# Fitting an antibody to a DUF424 protein

The antibody Fv in this study covers a mixed surface of helices and loops on a DUF424 domain-containing protein from unclassified Candidatus Micrarchaeota. Hydrophobic side chains lie there among several lysines and a glutamate. All structures and binding effects below are predicted by computation, with no experimental measurement behind them.

Target sequence: MKTTSARSDDMYLKLHEQGKDRVIALCDRELLGGIFKQGQLCLDLKKHRSFYEGELCTEEEAMPKLEGFASINAVGKKSISFLKKAGLLKGLGILIQGVPHAQVYRVKI

Starting Fv: VH: QVQLQQSGAELMKPGASVKISCKATGYILKYYPTAWVKQRPGHGLEWIGEIIAFFELINYNEKFKGKATFTADTSSNTAYMQLSSLTSEDSAVYYCARFPRYAESGGYWGQGTTLTVSS VL: DIQMTQTTSSLSASLGDRVTISCRASQDVDGEVNWYQQKPDGTVKLLIYYADRLESGVPSRFSGSGSGTDYSLTISNLEQEDIATYFCQQGFSVPDTFGGGTKLEIK

Predicted starting complex, target first:
């Protein structure tokens, strides 16, 4: 039995480079263009479409693209799950209408 | 088959340093956290910390900052832990491990390395 | 730091018994609990990950359950090879922490 389509596990990955800073945006494929609200919190992926809409990647394709990141901004259960499996994120992030959102910063030791 | 092979037992004097190796086979070590764990009778299992070489990311348990130093050699697929300024409190069995992360399967432990620190 | 508490430090049971080992987290760990078996020779193996998922190659008589702060490992139909010490571990927050262990003996 086939699972959901091969692209259902995909994330949008967009690399933003300015000078030395590599900022990576991750967003679950199905969430782009959505608006999620809970109380005073709002996650507007329609307004912020250009920040998140990049290359469509599987986890295997995304992993090498994270090399040298300064920060990662991730939206969605699949994107958060990927970061937790990579060892980059612990905990729950912030849930807005059931959609998790997290920021990860690389801290040198 | 996945295996973590550690270096052999060590007998050391107080004040010395020791370096324990952990060679991974069956997966590419740099992409996964390699954790180090201390076990002494009566103290259970203590997480020392972990290294993810691909991201150049090291997390130390605060208790072991200054005591333990992690490195990895990606060409030999080997992680290392150095323990400095040894005391009798450092006598223990030390494991390297790859823990399952979140909901991902795949947990593996080395065979352990016994360290004895005595005068 | 999240404390993981296994209140039973040792447990005696008979072959064929069903045993349950409990583990309590000092705060909600969202199911990120693993269970390990340490044999008397020091060998450590993963049994259960993410609270209730069985690792490949582990006999189905092992099972895990729980949520929030309360987790357990169940061994059904106890066998001689199950003589070991069992540890829970949380992977939710740094530092990772382990329960104190439960030593299982056959009487």
């Amino acid at each position: 039995m086939k699972t959901t389509s091969a692209r259902s596990d995909d994330m949008y990955l967009k690399l933003h480079e300015q000078g030395k800073d590599r900022v990576i945006a991750l967003c679950d494929r199905e969430l782009l263009g959505g608006i999620f609200k809970q109380g005073q919190l709002c996650l507007d992926l329609k307004k912020h479409r250009s920040f998140y809409e990049g290359e469509l990647c599987t986890e295997e394709e995304a992993m090498p693209k994270l090399e040298g990141f300064a920060s990662i901004n991730a939206v969605g259960k699949k994107s958060i799950s990927f970061l937790k499996k990579a060892g980059l994120l612990k905990g729950l992030g912030i849930l807005i209408q059931g959609v998790p959102h997290a920021q990860v910063y690389r801290v040198k030791i | 088959q996945v295996q973590l092979q550690q270096s052999g037992a060590e007998l050391m004097k107080p004040g010395a340093s020791v370096k324990i190796s952990c060679k991974a086979t069956g997966y590419i070590l740099k992409y996964y956290p390699t954790a180090w764990v201390k076990q002494r009778p009566g103290h259970g299992l203590e997480w020392i910390g972990e290294i993810i070489a691909f991201f150049e990311l090291i997390n130390y348990n605060e208790k072991f900052k200054g005591k333990a130093t992690f490195t990895a050699d990606t060409s030999s697929n080997t992680a290392y832990m150095q323990l400095s300024s040894l005391t009798s409190e450092d006598s223990a069995v030390y494991y390297c491990a790859r823990f399952p992360r979140y909901a991902e399967s795949g947990g593996y432990w080395g065979q352990g390395t016994t360290l004895t620190v005595s005068s | 730091d999240i404390q993981m508490t296994q209140t039973t430090s040792s447990l005696s049971a008979s072959l064929g018994d069903r045993v349950t080992i409990s583990c309590r987290a000092s705060q909600d760990v969202d199911g990120e609990v693993n269970w390990y078996q340490q044999k008397p020779d020091g060998t450590v193996k993963l049994l259960i990950y993410y609270a209730d998922r069985l690792e490949s190659g582990v006999p189905s008589r092992f099972s895990g359950s729980g949520s929030g702060t309360d987790y357990s490992l169940t061994i059904s139909n106890l066998e001689q090879e199950d003589i070991a010490t069992y540890f829970c571990q949380q992977g939710f927050s740094v530092p990772d922490t382990f329960g104190g262990g439960t030593k299982l003996e056959i009487k």

The covered surface includes target M63 to F69 and S81 to L92. Binder residues are marked HC (heavy chain) or LC (light chain), and unmarked residues belong to the target. Numbering runs sequentially along each chain. Every design is built from, and compared with, the best so far, called the reference.

## Design 1

Q: What do HC Y31S, HC F54N and LC F92L do together?

A: They are predicted to be strongly damaging. Three aromatic rings go, taking their packing against M63, P64 and L92 with them, although LC L92 keeps the backbone hydrogen bond to G91. Lost hydrophobic contact is a likely cause, and the starting Fv remains the reference.

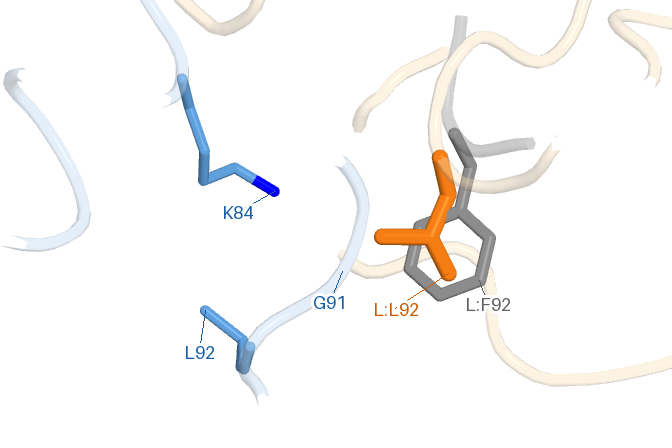
LC F92L near target K84, G91 and L92, with the old side chain gray, the new one orange and target residues blue. These views use one predicted model apiece and draw its polar contacts as dashes; the text counts only contacts that most of the models share.

## Design 2

Q: How does LC F92T fare alone?

A: It is predicted to be tolerated, with no gain to keep. This CDR-L3 threonine only grazes K90 and G91, giving up the backbone hydrogen bond and the contact with L92. Neither appears essential here.

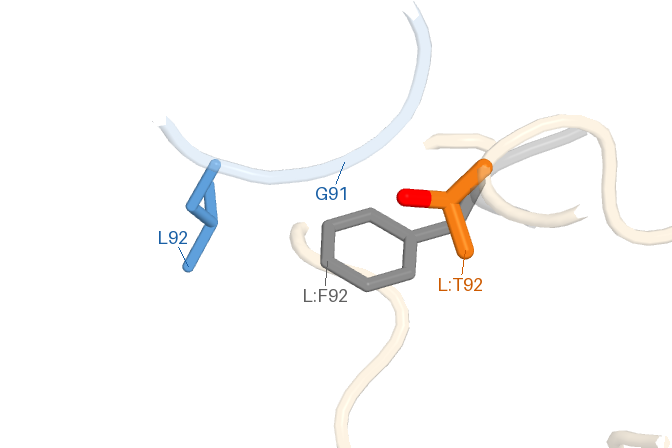
LC F92T beside target G91 and L92.

## Design 3

Q: What about HC Y31G, LC F92R and LC V94G?

A: The set is computed to be unfavorable and is dropped. The glycines shed packing against M63 and K90, while LC R92 brings a positive charge close to K84. Both lost contact and repulsion may contribute.

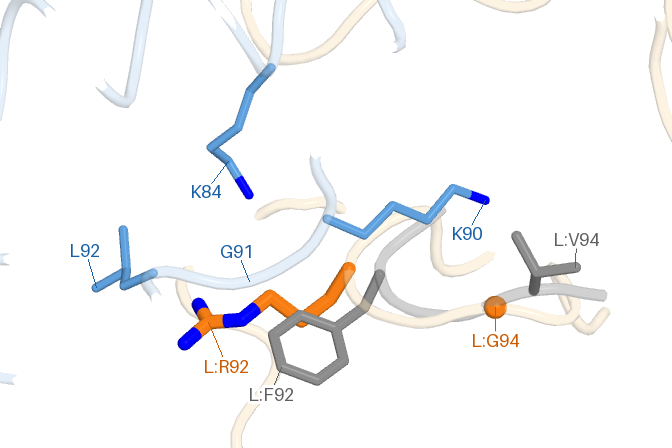
LC F92R and LC V94G with target K84, K90, G91 and L92.

## Design 4

Q: What happens with HC F54R and LC D30F?

A: The pair is predicted to boost binding and becomes the reference. In CDR-H2, HC R54 trades contact with P64 for a salt bridge to E67. In CDR-L1, LC F30 lies against L92 as the aspartate did, plausibly a better partner for a leucine. Either change could supply the gain.

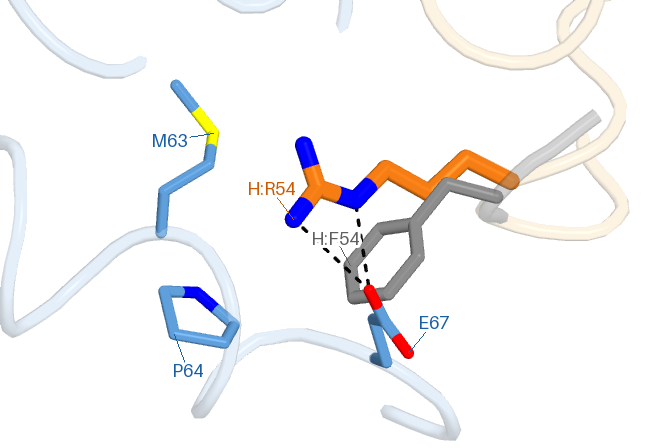
HC F54R near target M63, P64 and E67.

## Design 5

Q: Does HC L29F alter the picture?

A: It is computed to be neutral, so the reference stands. Neither side chain at this CDR-H1 position makes lasting contact with the target.

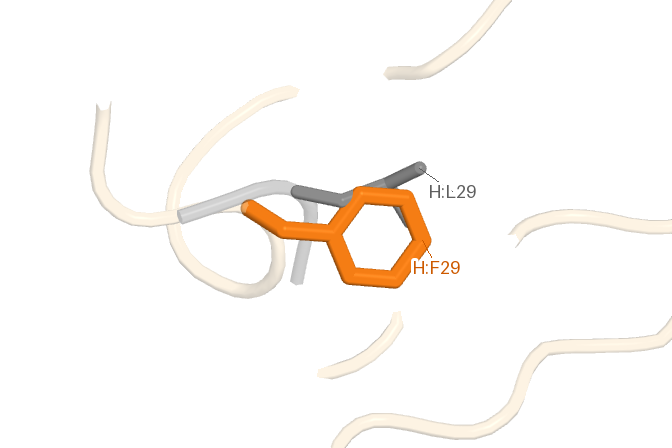
HC L29F, with no target residue near enough to draw.

## Design 6

Q: How do HC E50L, HC Y102A and LC V94L perform?

A: They are predicted to diminish binding sharply, and the Fv can no longer be placed reliably. In the reference, HC Y102 of CDR-H3 rests on S81 and K84, LC V94 lies against K90, and HC E50 brushes that lysine. Losing the ring or the acid could matter, but the changes cannot be separated.

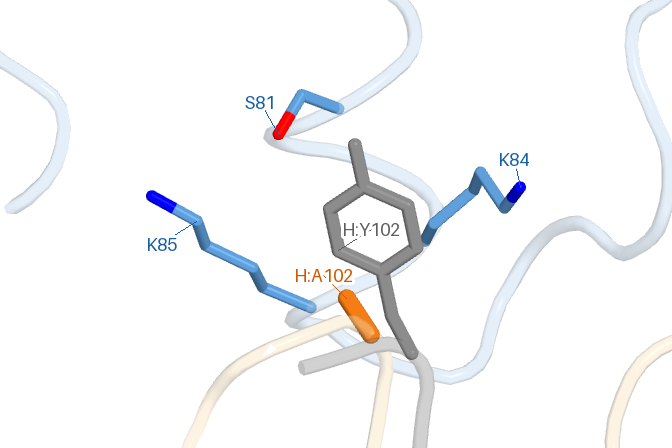
HC Y102A with target S81, K84 and K85.

## Design 7

Q: What follows from HC E56Q and LC G91A?

A: Predicted binding is about unchanged, and neither is kept. HC Q56 replaces a salt bridge to R106 with a hydrogen bond, suggesting that the charge is dispensable. LC A91, like the glycine, only skims K90.

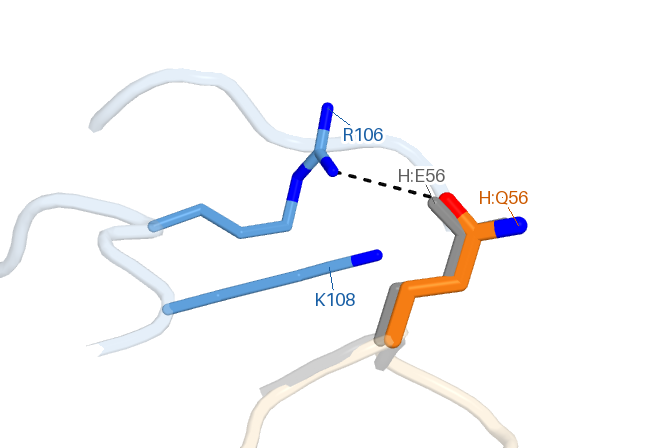
HC E56Q beside target R106 and K108.

## Design 8

Q: Where do HC P33A, HC R54N and HC R101N lead?

A: This combination is computed to be unfavorable and is set aside. The short, neutral HC N54 loses the salt bridge to E67, a plausible cost. HC A33 also loses a faint contact with G87, while HC N101 settles against K85.

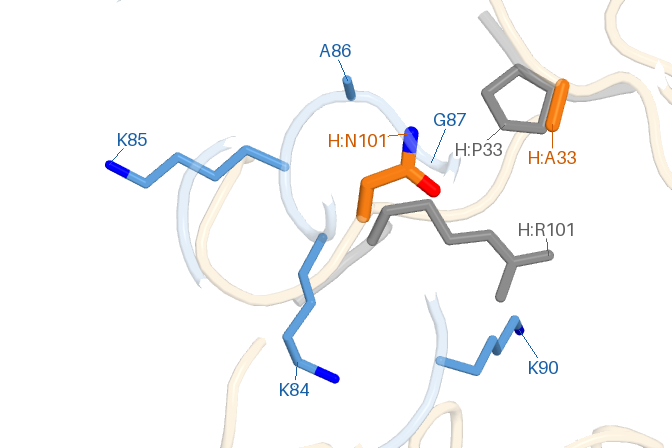
HC R101N and HC P33A near target K84, K85 and G87.

## Design 9

Q: What does HC L57Y do?

A: It is predicted to be advantageous, giving a new reference. The CDR-H2 leucine packed only against L88. Tyrosine also reaches F69 and V104 and hydrogen bonds to the L88 backbone. A large ring with a polar tip seems well suited to hydrophobic side chains bordered by accessible backbone.

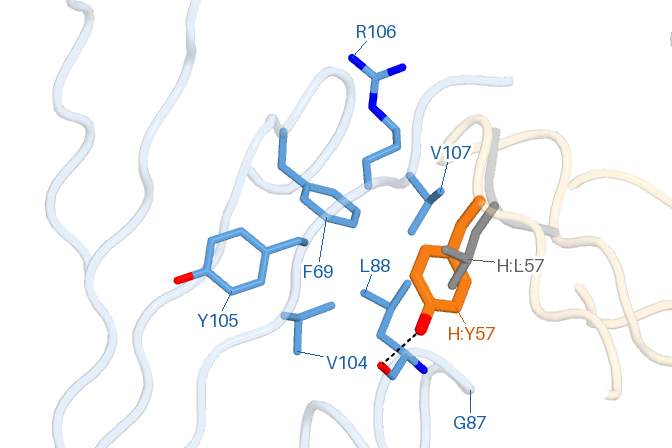
HC L57Y among target F69, L88 and V104.

## Design 10

Q: What if HC R54F and LC F30D restore those two starting residues?

A: The reversal is computed to be highly unfavorable. HC F54 still touches E67 but cannot pair with its charge, and LC D30 hardly reaches L92. The pair from design 4 stays, apparently still important alongside HC Y57.

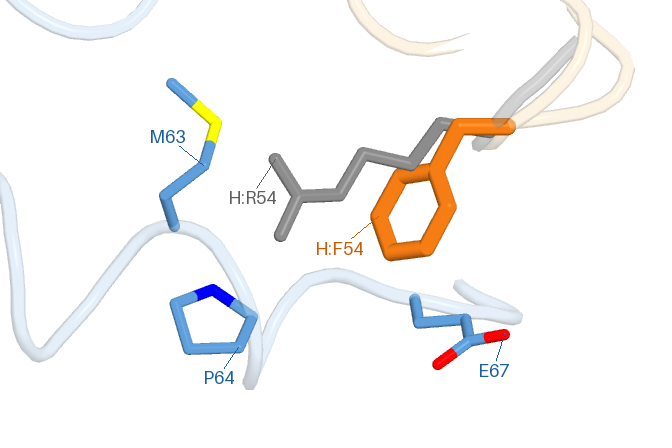
HC R54F near target M63, P64 and E67.

## Design 11

Q: How does the Fv respond to HC F55I, LC E32D and LC D96N?

A: These changes are predicted to be severely damaging, leaving no dependable binding orientation. The reference nestles HC F55 among M63, L66, E67, F69 and L88, with salt bridges from LC E32 to K84 and LC D96 to K90. Removing the ring, shortening one acid or neutralizing the other could each be responsible.

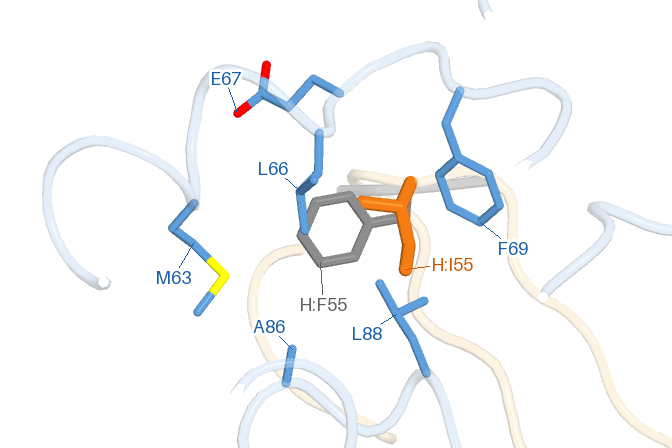
HC F55I laid onto the earlier design's pose, with target M63, L66, F69 and L88.

## Design 12

Q: What comes of HC E56S, HC I58R and HC F99L?

A: The trio is computed to be favorable and becomes the reference. Its own contacts do not explain why: HC S56 gives up the R106 salt bridge, HC R58 only grazes K108, and HC L99 stays clear of the target. The benefit may be indirect, since HC E50 gains a salt bridge to K90 and HC R101 meets G87, although HC F55 and HC Y57 lose some packing.

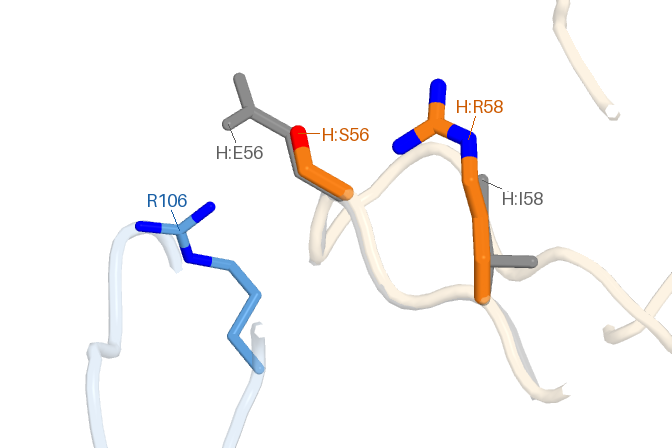
HC E56S and HC I58R with target R106.

## Design 13

Q: What is the effect of HC R54E with HC R58K?

A: They are predicted to diminish binding greatly and are discarded. HC K58 keeps its charge and remains peripheral. The likelier culprit is HC E54, which breaks the salt bridge and presents an acid to the acidic E67.

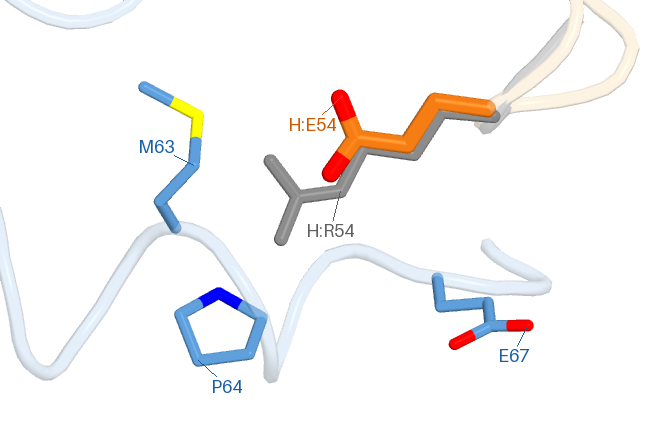
HC R54E near target M63, P64 and E67.

## Design 14

Q: How do HC E104Q and LC S93V compare with the reference?

A: Together they are predicted to be tolerated, without displacing it. HC Q104 lies against K85 just as the glutamate did, so this CDR-H3 contact may not need a charge. LC V93, like the serine, makes only glancing contact.

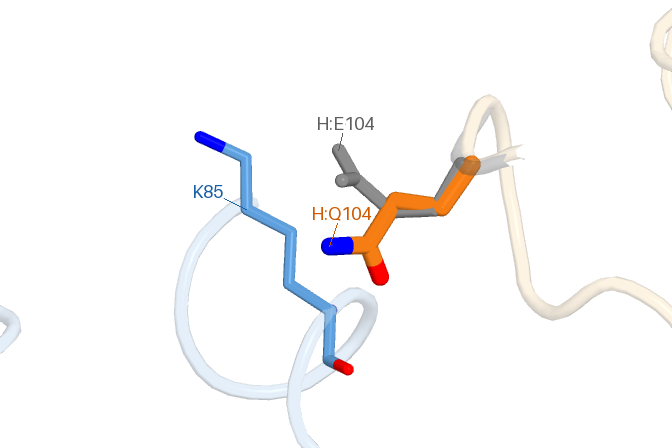
HC E104Q beside target K85.

## Design 15

Q: What do HC I52M and HC Y57Q bring?

A: The result is computed to be unfavorable, so the reference holds. HC M52 loosens the contact with G87. HC Q57 swaps hydrogen bonds to L88 and K108 for others to the backbone of Y105 and V107. With contacts gained as well as lost, the cause is unclear.

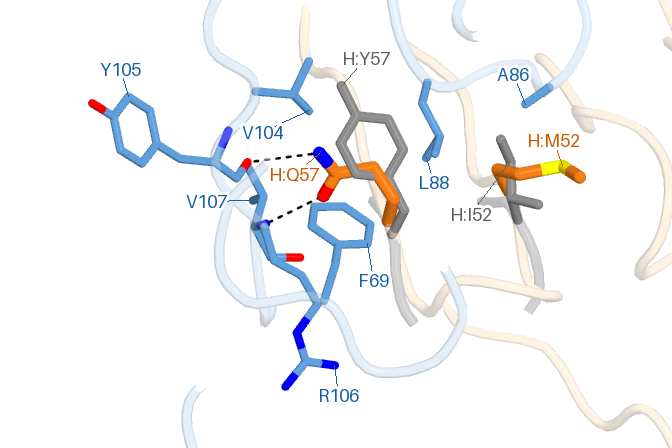
HC Y57Q and HC I52M with target F69, A86, L88, Y105 and V107.

## Design 16

Q: What happens under HC F55M, LC S93T and LC D96N?

A: They are predicted to be very damaging, and no reliable complex emerges. LC S93 only brushed K90. As in design 11, the HC F55 ring and the LC D96 charge vanish together, so both are suspects.

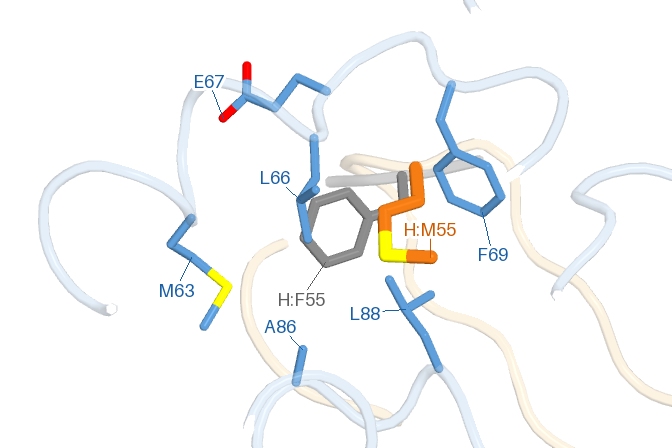
HC F55M laid onto the earlier design's pose, with target L66, E67, F69 and L88.

## Design 17

Q: And HC F55P by itself?

A: This single change is computed to be strongly unfavorable, again leaving the Fv's placement uncertain. It removes the ring that sits against L66, E67, F69 and L88. Proline also restricts the backbone, so a distorted CDR-H2 may add to the cost.

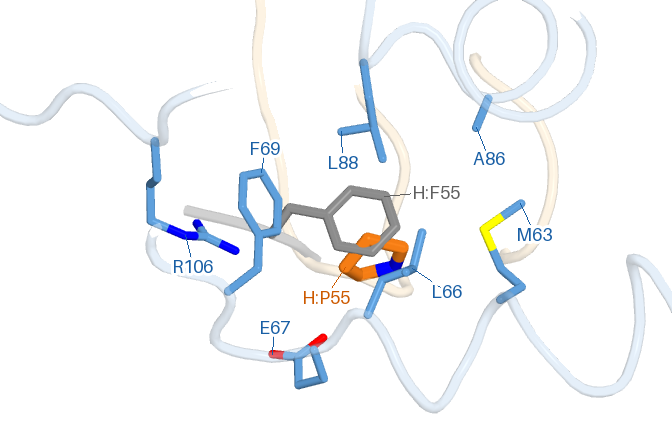
HC F55P with target L66, E67, F69 and L88.

## Design 18

Q: What results from HC P33A, HC S56R and HC L99G?

A: The set is computed to be about neutral and is not adopted. HC R56 packs against R106 despite their like charges, effects that may offset each other. HC positions 33 and 99 had little or no target contact to lose.

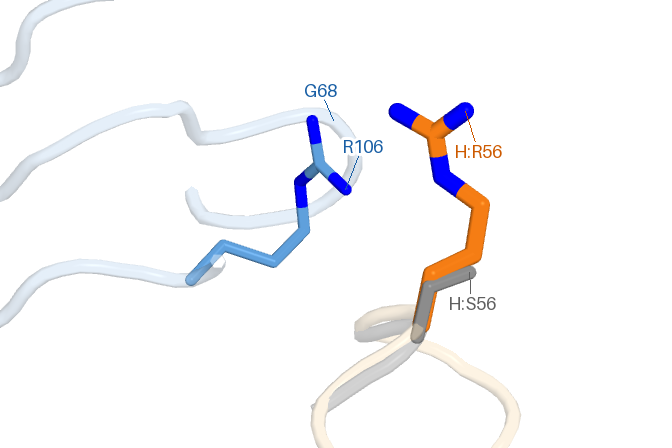
HC S56R near target G68 and R106.

## The final design

Design 12 is the best overall and is predicted to bind far better than the start. It carries HC F54R, HC E56S, HC L57Y, HC I58R, HC F99L and LC D30F.

Final Fv: VH: QVQLQQSGAELMKPGASVKISCKATGYILKYYPTAWVKQRPGHGLEWIGEIIARFSYRNYNEKFKGKATFTADTSSNTAYMQLSSLTSEDSAVYYCARLPRYAESGGYWGQGTTLTVSS VL: DIQMTQTTSSLSASLGDRVTISCRASQDVFGEVNWYQQKPDGTVKLLIYYADRLESGVPSRFSGSGSGTDYSLTISNLEQEDIATYFCQQGFSVPDTFGGGTKLEIK

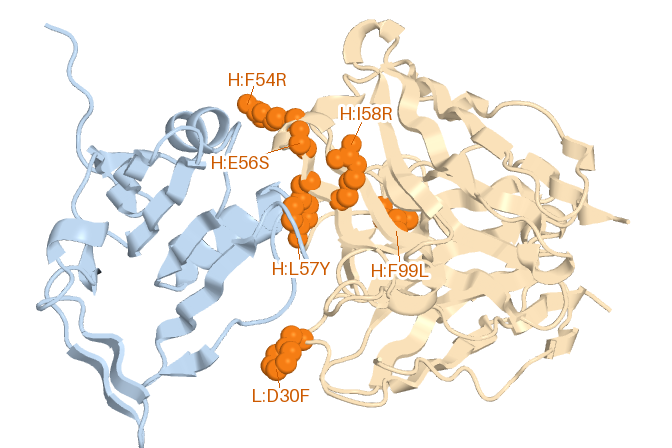
The final complex, with the target pale blue, the binder pale orange and side chains that differ from the start as orange spheres.

## What this target wants

The predictions favor an interface centered on CDR-H2: a positive side chain at HC 54 for E67, phenylalanine at HC 55 for the L66, F69 and L88 patch, and tyrosine at HC 57 to engage both the side chain and backbone of L88.

Around that center, the favored models meet lysines with acids, LC E32 for K84 and both LC D96 and HC E50 for K90. They also place HC I52 against G87 and the aromatic HC Y102 and LC F30 against K84 and L92, respectively. None of these positions is tested alone, so their individual importance is less certain.

HC 56 accepts varied polar side chains, and LC 92 accepts threonine. The predictions argue against an acidic or neutral residue at HC 54, against replacing HC F55, and against combinations that strip away aromatic packing or the acids facing K90.